The target is the Rho GDP-dissociation inhibitor of Candida.

Target sequence: MSDKSNALGAPKTSSQTKGKKTREEILAGFENDLLRFESMSIKIVGFDEPLEFSRTMDPMPQKLHFIIPEYSIYKLTIRYKVKARPLRVLSYHQTIKRKGIPVDDRNLPMIEDAWVNKHGDDEDFHEVTFPPSGVPGGSFLRGDYKAKSIVKEEGKPIWSYKWTLEVVKKGTKPAIGGFEVDDDDEDYEDN

Starting nanobody, numbered sequentially along the chain: QVQLVESGGGSVQAGGSLRLSCAASGNVSSIYAMGWFRQGPGKEREGVASINIADGFPYYTDSVKGRFTISQDNAKNTIYLQMNSLKPEDTAMYFCAGMIMPGFINLEADDYDYWGRGTQVTVSS

All structures and binding changes here are computed, not measured.

Q: The binder's F57, in CDR2, rests against target I73, while its G103, in CDR3, grazes target V103, G134 and P136. Do you estimate that F57N with G103F strengthens, weakens or preserves binding?

A: Weakens it greatly, by the computed estimate, so the starting design stays. No reliable binding pose emerges. A ring may not fit where glycine sat, but either replacement could be responsible.

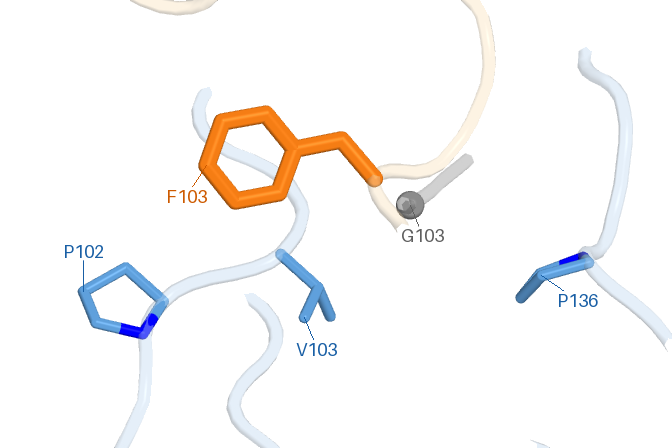
G103F beside target P102, V103 and P136, with the old side chain gray, the new one orange and target residues blue. These views use one predicted model apiece and draw its polar contacts as dashes; a bond that most other predictions lack is treated as absent in the text.

Q: In CDR2, D55 lies against target Y71 and F57 against target I73. Does D55I with F57R push affinity up or down?

A: Far down, in the prediction, and the mutant cannot be placed with confidence. Losing an acid and an aromatic ring together may spoil the fit of this loop.

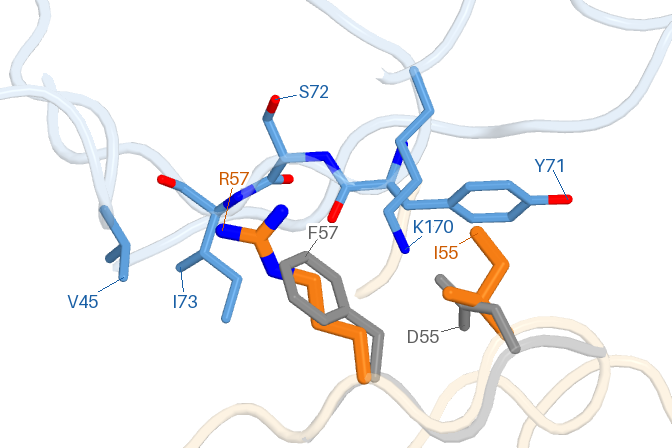
D55I and F57R, laid onto the earlier pose, near target Y71, S72 and I73.

Q: N106, in CDR3, hydrogen-bonds to target D104, R106 and S133, and binder F57 touches target I73. Is F57P with N106T deleterious to binding?

A: Yes, it is predicted to be highly deleterious, with no dependable pose. Proline may distort CDR2, or threonine may miss asparagine's polar partners.

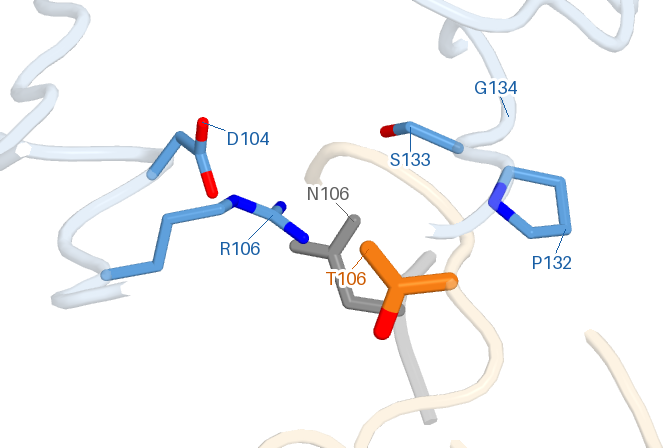
N106T among target D104, R106 and S133.

Q: F104, in CDR3, nestles among target Y74, I96, V103, D104, V135, P136, Y145 and L165, while binder F57 meets target I73. Would F57H with F104M help or hurt the interaction?

A: Hurt, severely, as modelled, leaving the pose uncertain. Flexible methionine probably fills this largely hydrophobic pocket less well than a flat ring, though the histidine may also contribute.

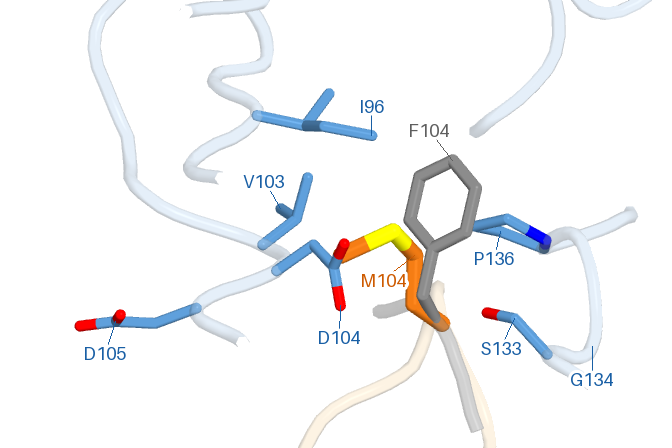
F104M, laid onto the earlier pose, near target I96, V103 and P136.

Q: E108, in CDR3, only brushes target L108. What is your estimate for E108D: stronger, weaker or unchanged binding?

A: Much weaker, by this prediction, with no convincing complex. The charge is the same and the side chain just one carbon shorter, so reach may matter, but the faint original contact does not explain so large a loss.

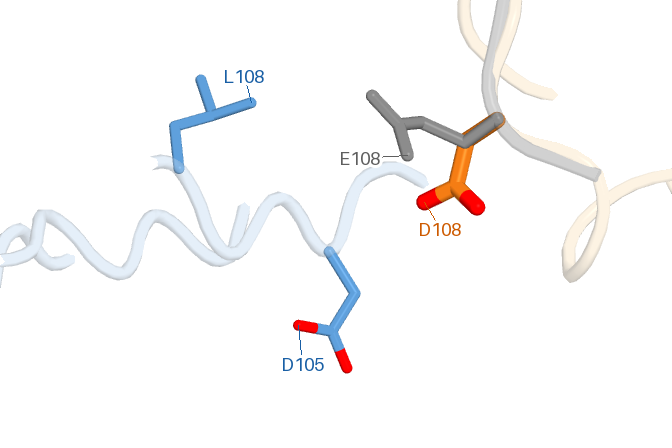
E108D, laid onto the earlier pose, near target D105 and L108.

Q: I105, in CDR3, forms a backbone-to-backbone hydrogen bond with target G134. Which way does I105N move affinity?

A: Sharply down, the calculation suggests, and no trustworthy pose remains. Asparagine has the same backbone groups, so the branched, hydrophobic side chain of isoleucine may be helping to shape the loop.

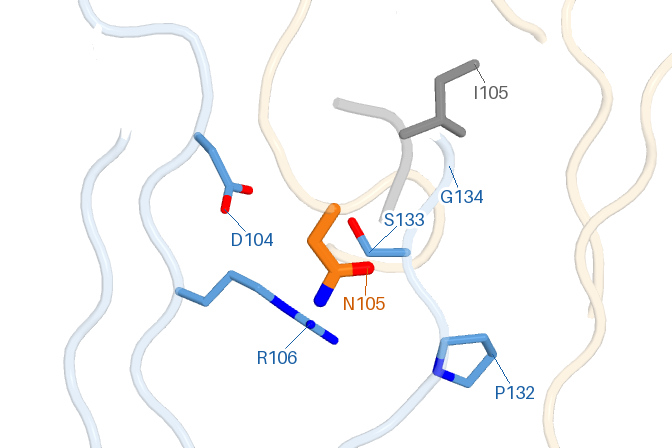
I105N, laid onto the earlier pose, near target S133 and G134.

Q: Binder N106 hydrogen-bonds to target D104, R106 and S133, and binder E108 skims target L108. Is N106V with E108K harmful to binding?

A: Yes, very harmful in the model, which finds no secure placement. Valine's side chain cannot form hydrogen bonds, and lysine may be repelled by target R106; either could account for the loss.

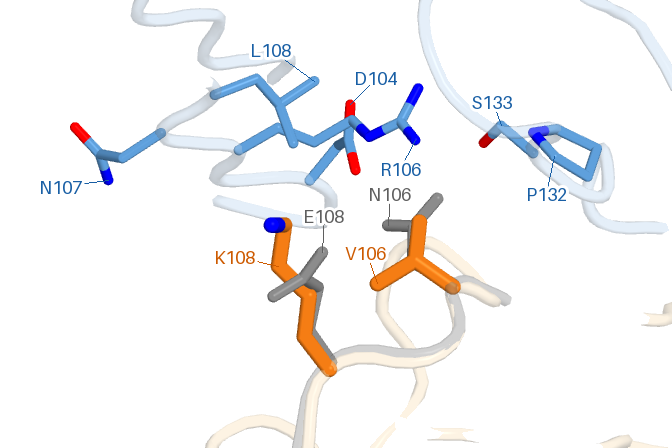
N106V and E108K, laid onto the earlier pose, near target D104, R106 and L108.

Q: In the binder's CDR3, M99 has no lasting target contact and P102 leans on target L141. Would M99R with P102R help or hurt?

A: Help, by a large predicted margin, and this mutant becomes the best design so far. Both arginines lightly touch target V103, and R102 also grazes the target's own P102. Binder M101 now settles against target V103 and D104, and binder E108 against target L108, while binder N52 leaves target Y71. The gain may come from reseating CDR3, but neither replacement can be credited alone.

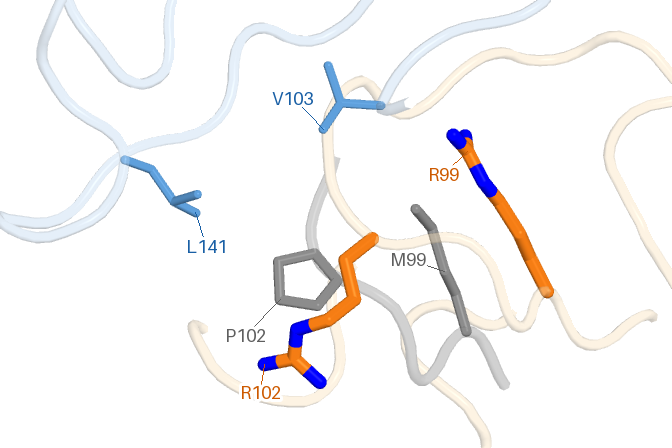
M99R and P102R with target V103 and L141.

Q: With both arginines in place, Y32 in CDR1 brushes target P136 and L141, and binder N106 still bonds to target D104, R106 and S133. Does Y32N with N106L strengthen, weaken or preserve binding?

A: Weakens it greatly, by the computed estimate, with no reliable pose. Leucine is close to asparagine in size but lacks its polar amide, a plausible cause that cannot be separated from the loss of the tyrosine.

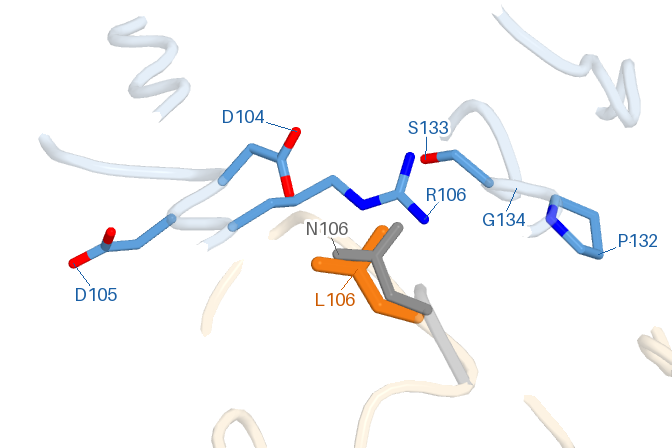
N106L, laid onto the earlier pose, near target D104, R106 and S133.

Q: L107, in CDR3, makes only glancing contact with target P132. In your opinion, does L107F push affinity up or down?

A: Up, in the prediction, so F107 joins the arginines in the best design so far. It sits against target P132, and the tendency of aromatic rings to pair with proline may explain the gain. Binder Y59 also reaches target Y71. Binder F57 leaves target I73, binder N106 loses its hydrogen bond to target R106, and binder D111 is no longer near the like-charged target D104.

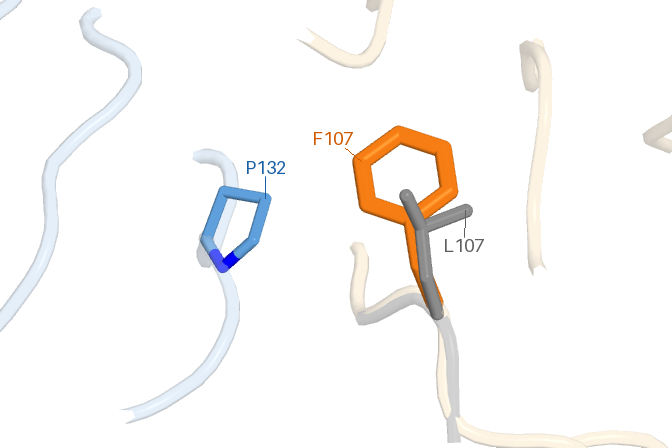
L107F beside target P132.

Q: Binder F57 now rests on target Y71, and binder I105 keeps its backbone bond to target G134. Is F57P with I105A deleterious?

A: Yes, strongly so, as modelled, and the binder shifts position. Its P57 meets target V45, and its A105 keeps the G134 bond and adds a backbone bond to target R106. Target Y71 trades binder D55 and Y59 for Y32 and A54. These new contacts seem a poor substitute for the earlier CDR2 arrangement.

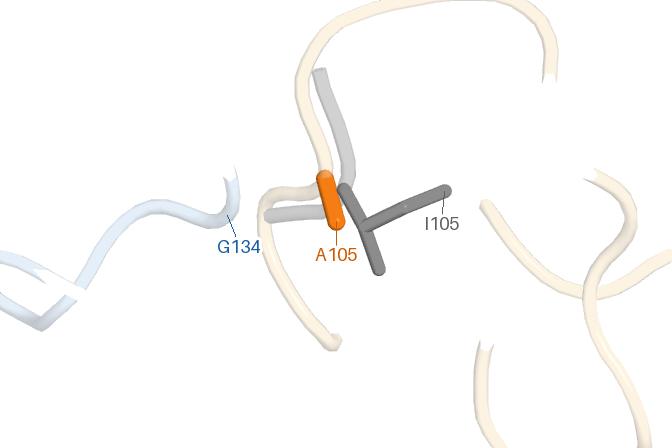
I105A beside target G134.

Q: Binder F104 fills the pocket that includes target Y74, I96 and Y145, and its backbone bonds to that of target V103. Would F104G help or hurt?

A: Hurt badly, according to the model, which yields no credible pose. Glycine presumably leaves the pocket empty and loosens the loop. Made alone, this replacement points directly to the importance of F104.

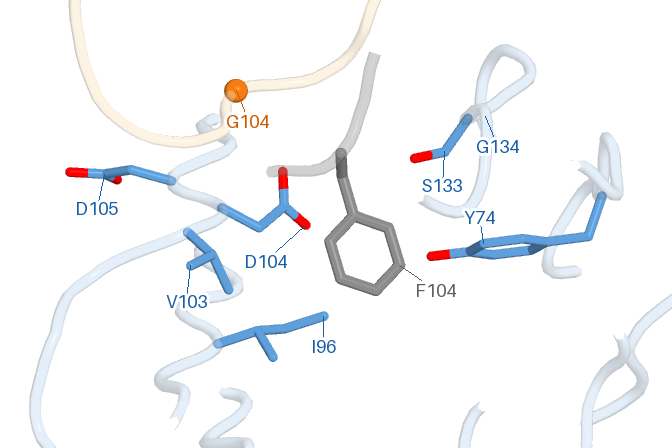
F104G, laid onto the earlier pose, near target Y74, I96 and V103.

Q: Binder R99 only just reaches target V103. Would you expect R99F to strengthen, weaken or preserve binding?

A: Weaken it substantially, by this prediction. F99 finds no consistent partner. Binder I105 gains a backbone bond to target S133, but binder N106 loses its hydrogen bonds to target D104 and S133 and its contact with target R106. Position 99 may therefore act indirectly, by supporting the shape of CDR3.

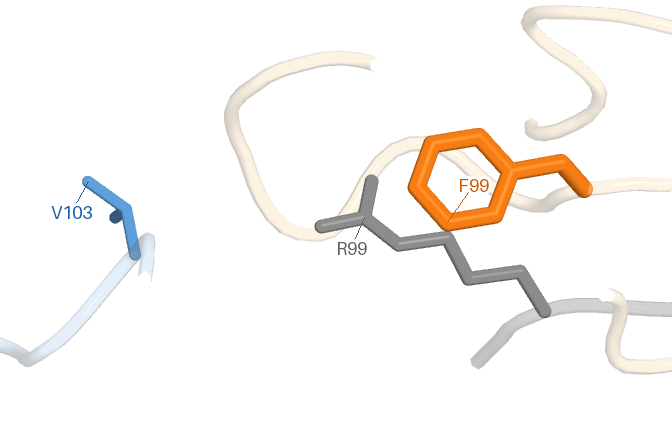
R99F with target V103.

Q: Binder I105 holds target G134 through its backbone. Does I105H send affinity up or down?

A: Far down, as computed. The G134 bond survives and a backbone bond to target S133 appears, while binder Y59 loses touch with target Y71. These contacts hardly explain the size of the drop, which again hints at a structural role for isoleucine.

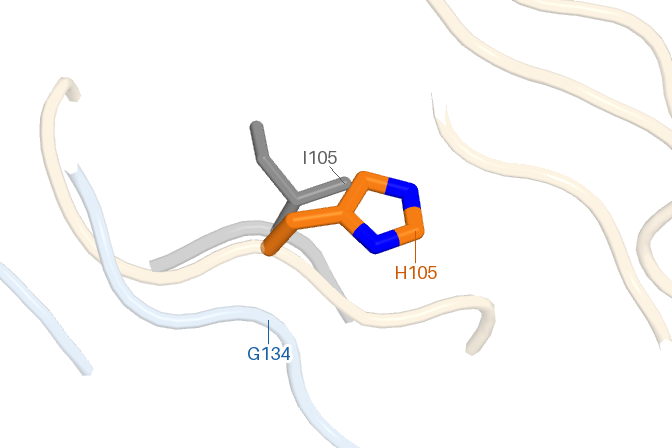
I105H beside target G134.

Q: P58, in CDR2, has no persistent target contact, and M101, in CDR3, lies against target V103 and D104. Is P58T with M101R deleterious to binding?

A: No, it is predicted to be about neutral, and neither replacement is carried forward. R101 still lies against target V103 and hydrogen-bonds to its backbone, but no longer rests on target D104. Arginine's long carbon stem probably stands in for methionine. Binder T58 stays out of the interface.

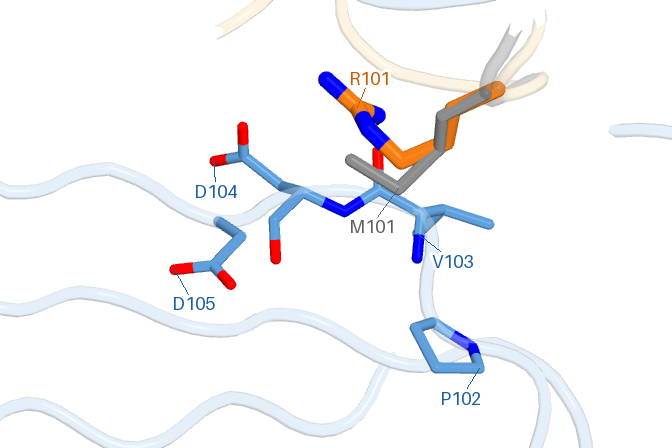
M101R near target P102, V103, D104 and D105.

Q: Binder G103 lightly touches target V103 and P136. Would G103E help or hurt the interaction?

A: Hurt, and heavily, in the prediction, with no well-defined pose. There may be no room for a side chain beside the pocket, or the loop may need a backbone bend that glycine adopts most easily.

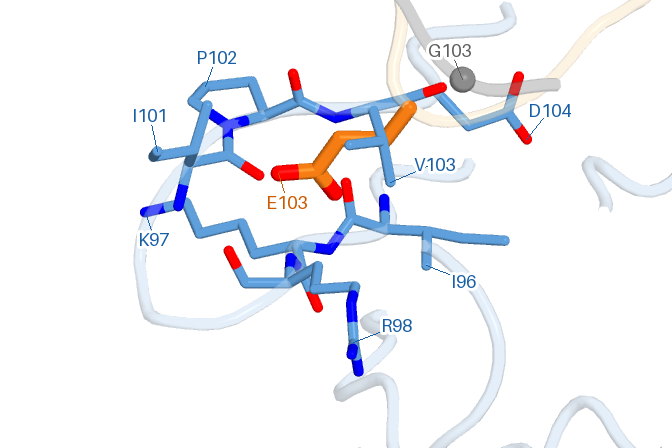
G103E, laid onto the earlier pose, near target I96, P102 and V103.

Q: Binder G103 skims target V103 and P136, while its neighbor F104 occupies the hydrophobic pocket. Does G103S with F104M strengthen, weaken or preserve binding?

A: Weakens it greatly, by the computed estimate, and the placement is uncertain. Serine is small and methionine hydrophobic, so this stretch appears to need a precise shape, although the two effects cannot be told apart.

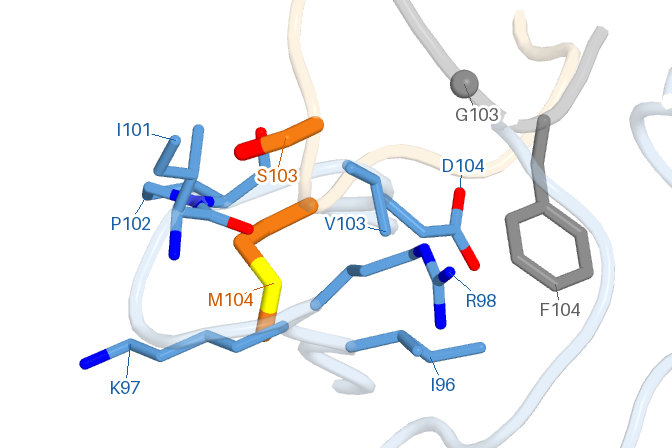
G103S and F104M, laid onto the earlier pose, near target I96, V103 and D104.

Q: Binder I105 pairs its backbone with that of target G134. Does I105G raise or lower affinity?

A: Lowers it steeply, as modelled, leaving no dependable pose. Glycine could make the same bond in principle, so, as with asparagine and histidine, the loop probably misses the support of isoleucine.

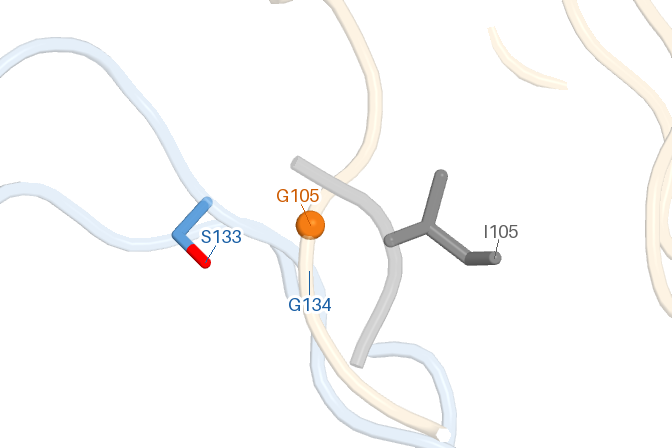
I105G near target S133 and G134.

The best design overall carries M99R, P102R and L107F. It has a confidently modelled interface and is predicted to bind far better than the starting nanobody.

Final sequence: QVQLVESGGGSVQAGGSLRLSCAASGNVSSIYAMGWFRQGPGKEREGVASINIADGFPYYTDSVKGRFTISQDNAKNTIYLQMNSLKPEDTAMYFCAGRIMRGFINFEADDYDYWGRGTQVTVSS

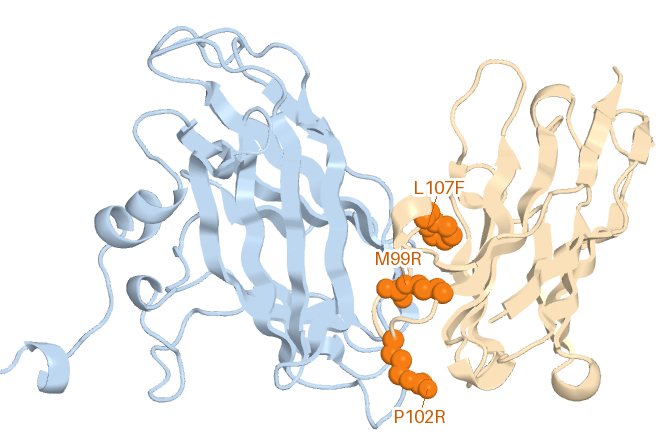
The final complex, with the target pale blue, the binder pale orange and the side chains changed by M99R, P102R and L107F as orange spheres.

The predictions favor a binder that grips this target mainly through CDR3. Its core is glycine at 103, phenylalanine at 104 to fill the hydrophobic pocket, isoleucine at 105 where the backbone meets target G134, and asparagine at 106 to hydrogen-bond with target D104 and S133. An aromatic ring at 107 suits target P132, and glutamate at 108 touches target L108 and, in the final design, forms a salt bridge with target R106. Arginines at 99 and 102 are favored as a pair despite little direct contact, and position 101 appears to accept either methionine or arginine against target V103.

In CDR2, D55, F57 and Y59 gather around target Y71, with D55 hydrogen-bonding to it and Y59 to the backbone of target V135. Every mutant that alters binder F57 or N106 fares much worse, though always alongside a second replacement. The clearest things to avoid, by these predictions, are putting glutamate at 103, removing the ring at 104, exchanging isoleucine at 105 for glycine or a polar residue, shortening the acid at 108, and placing phenylalanine at 99.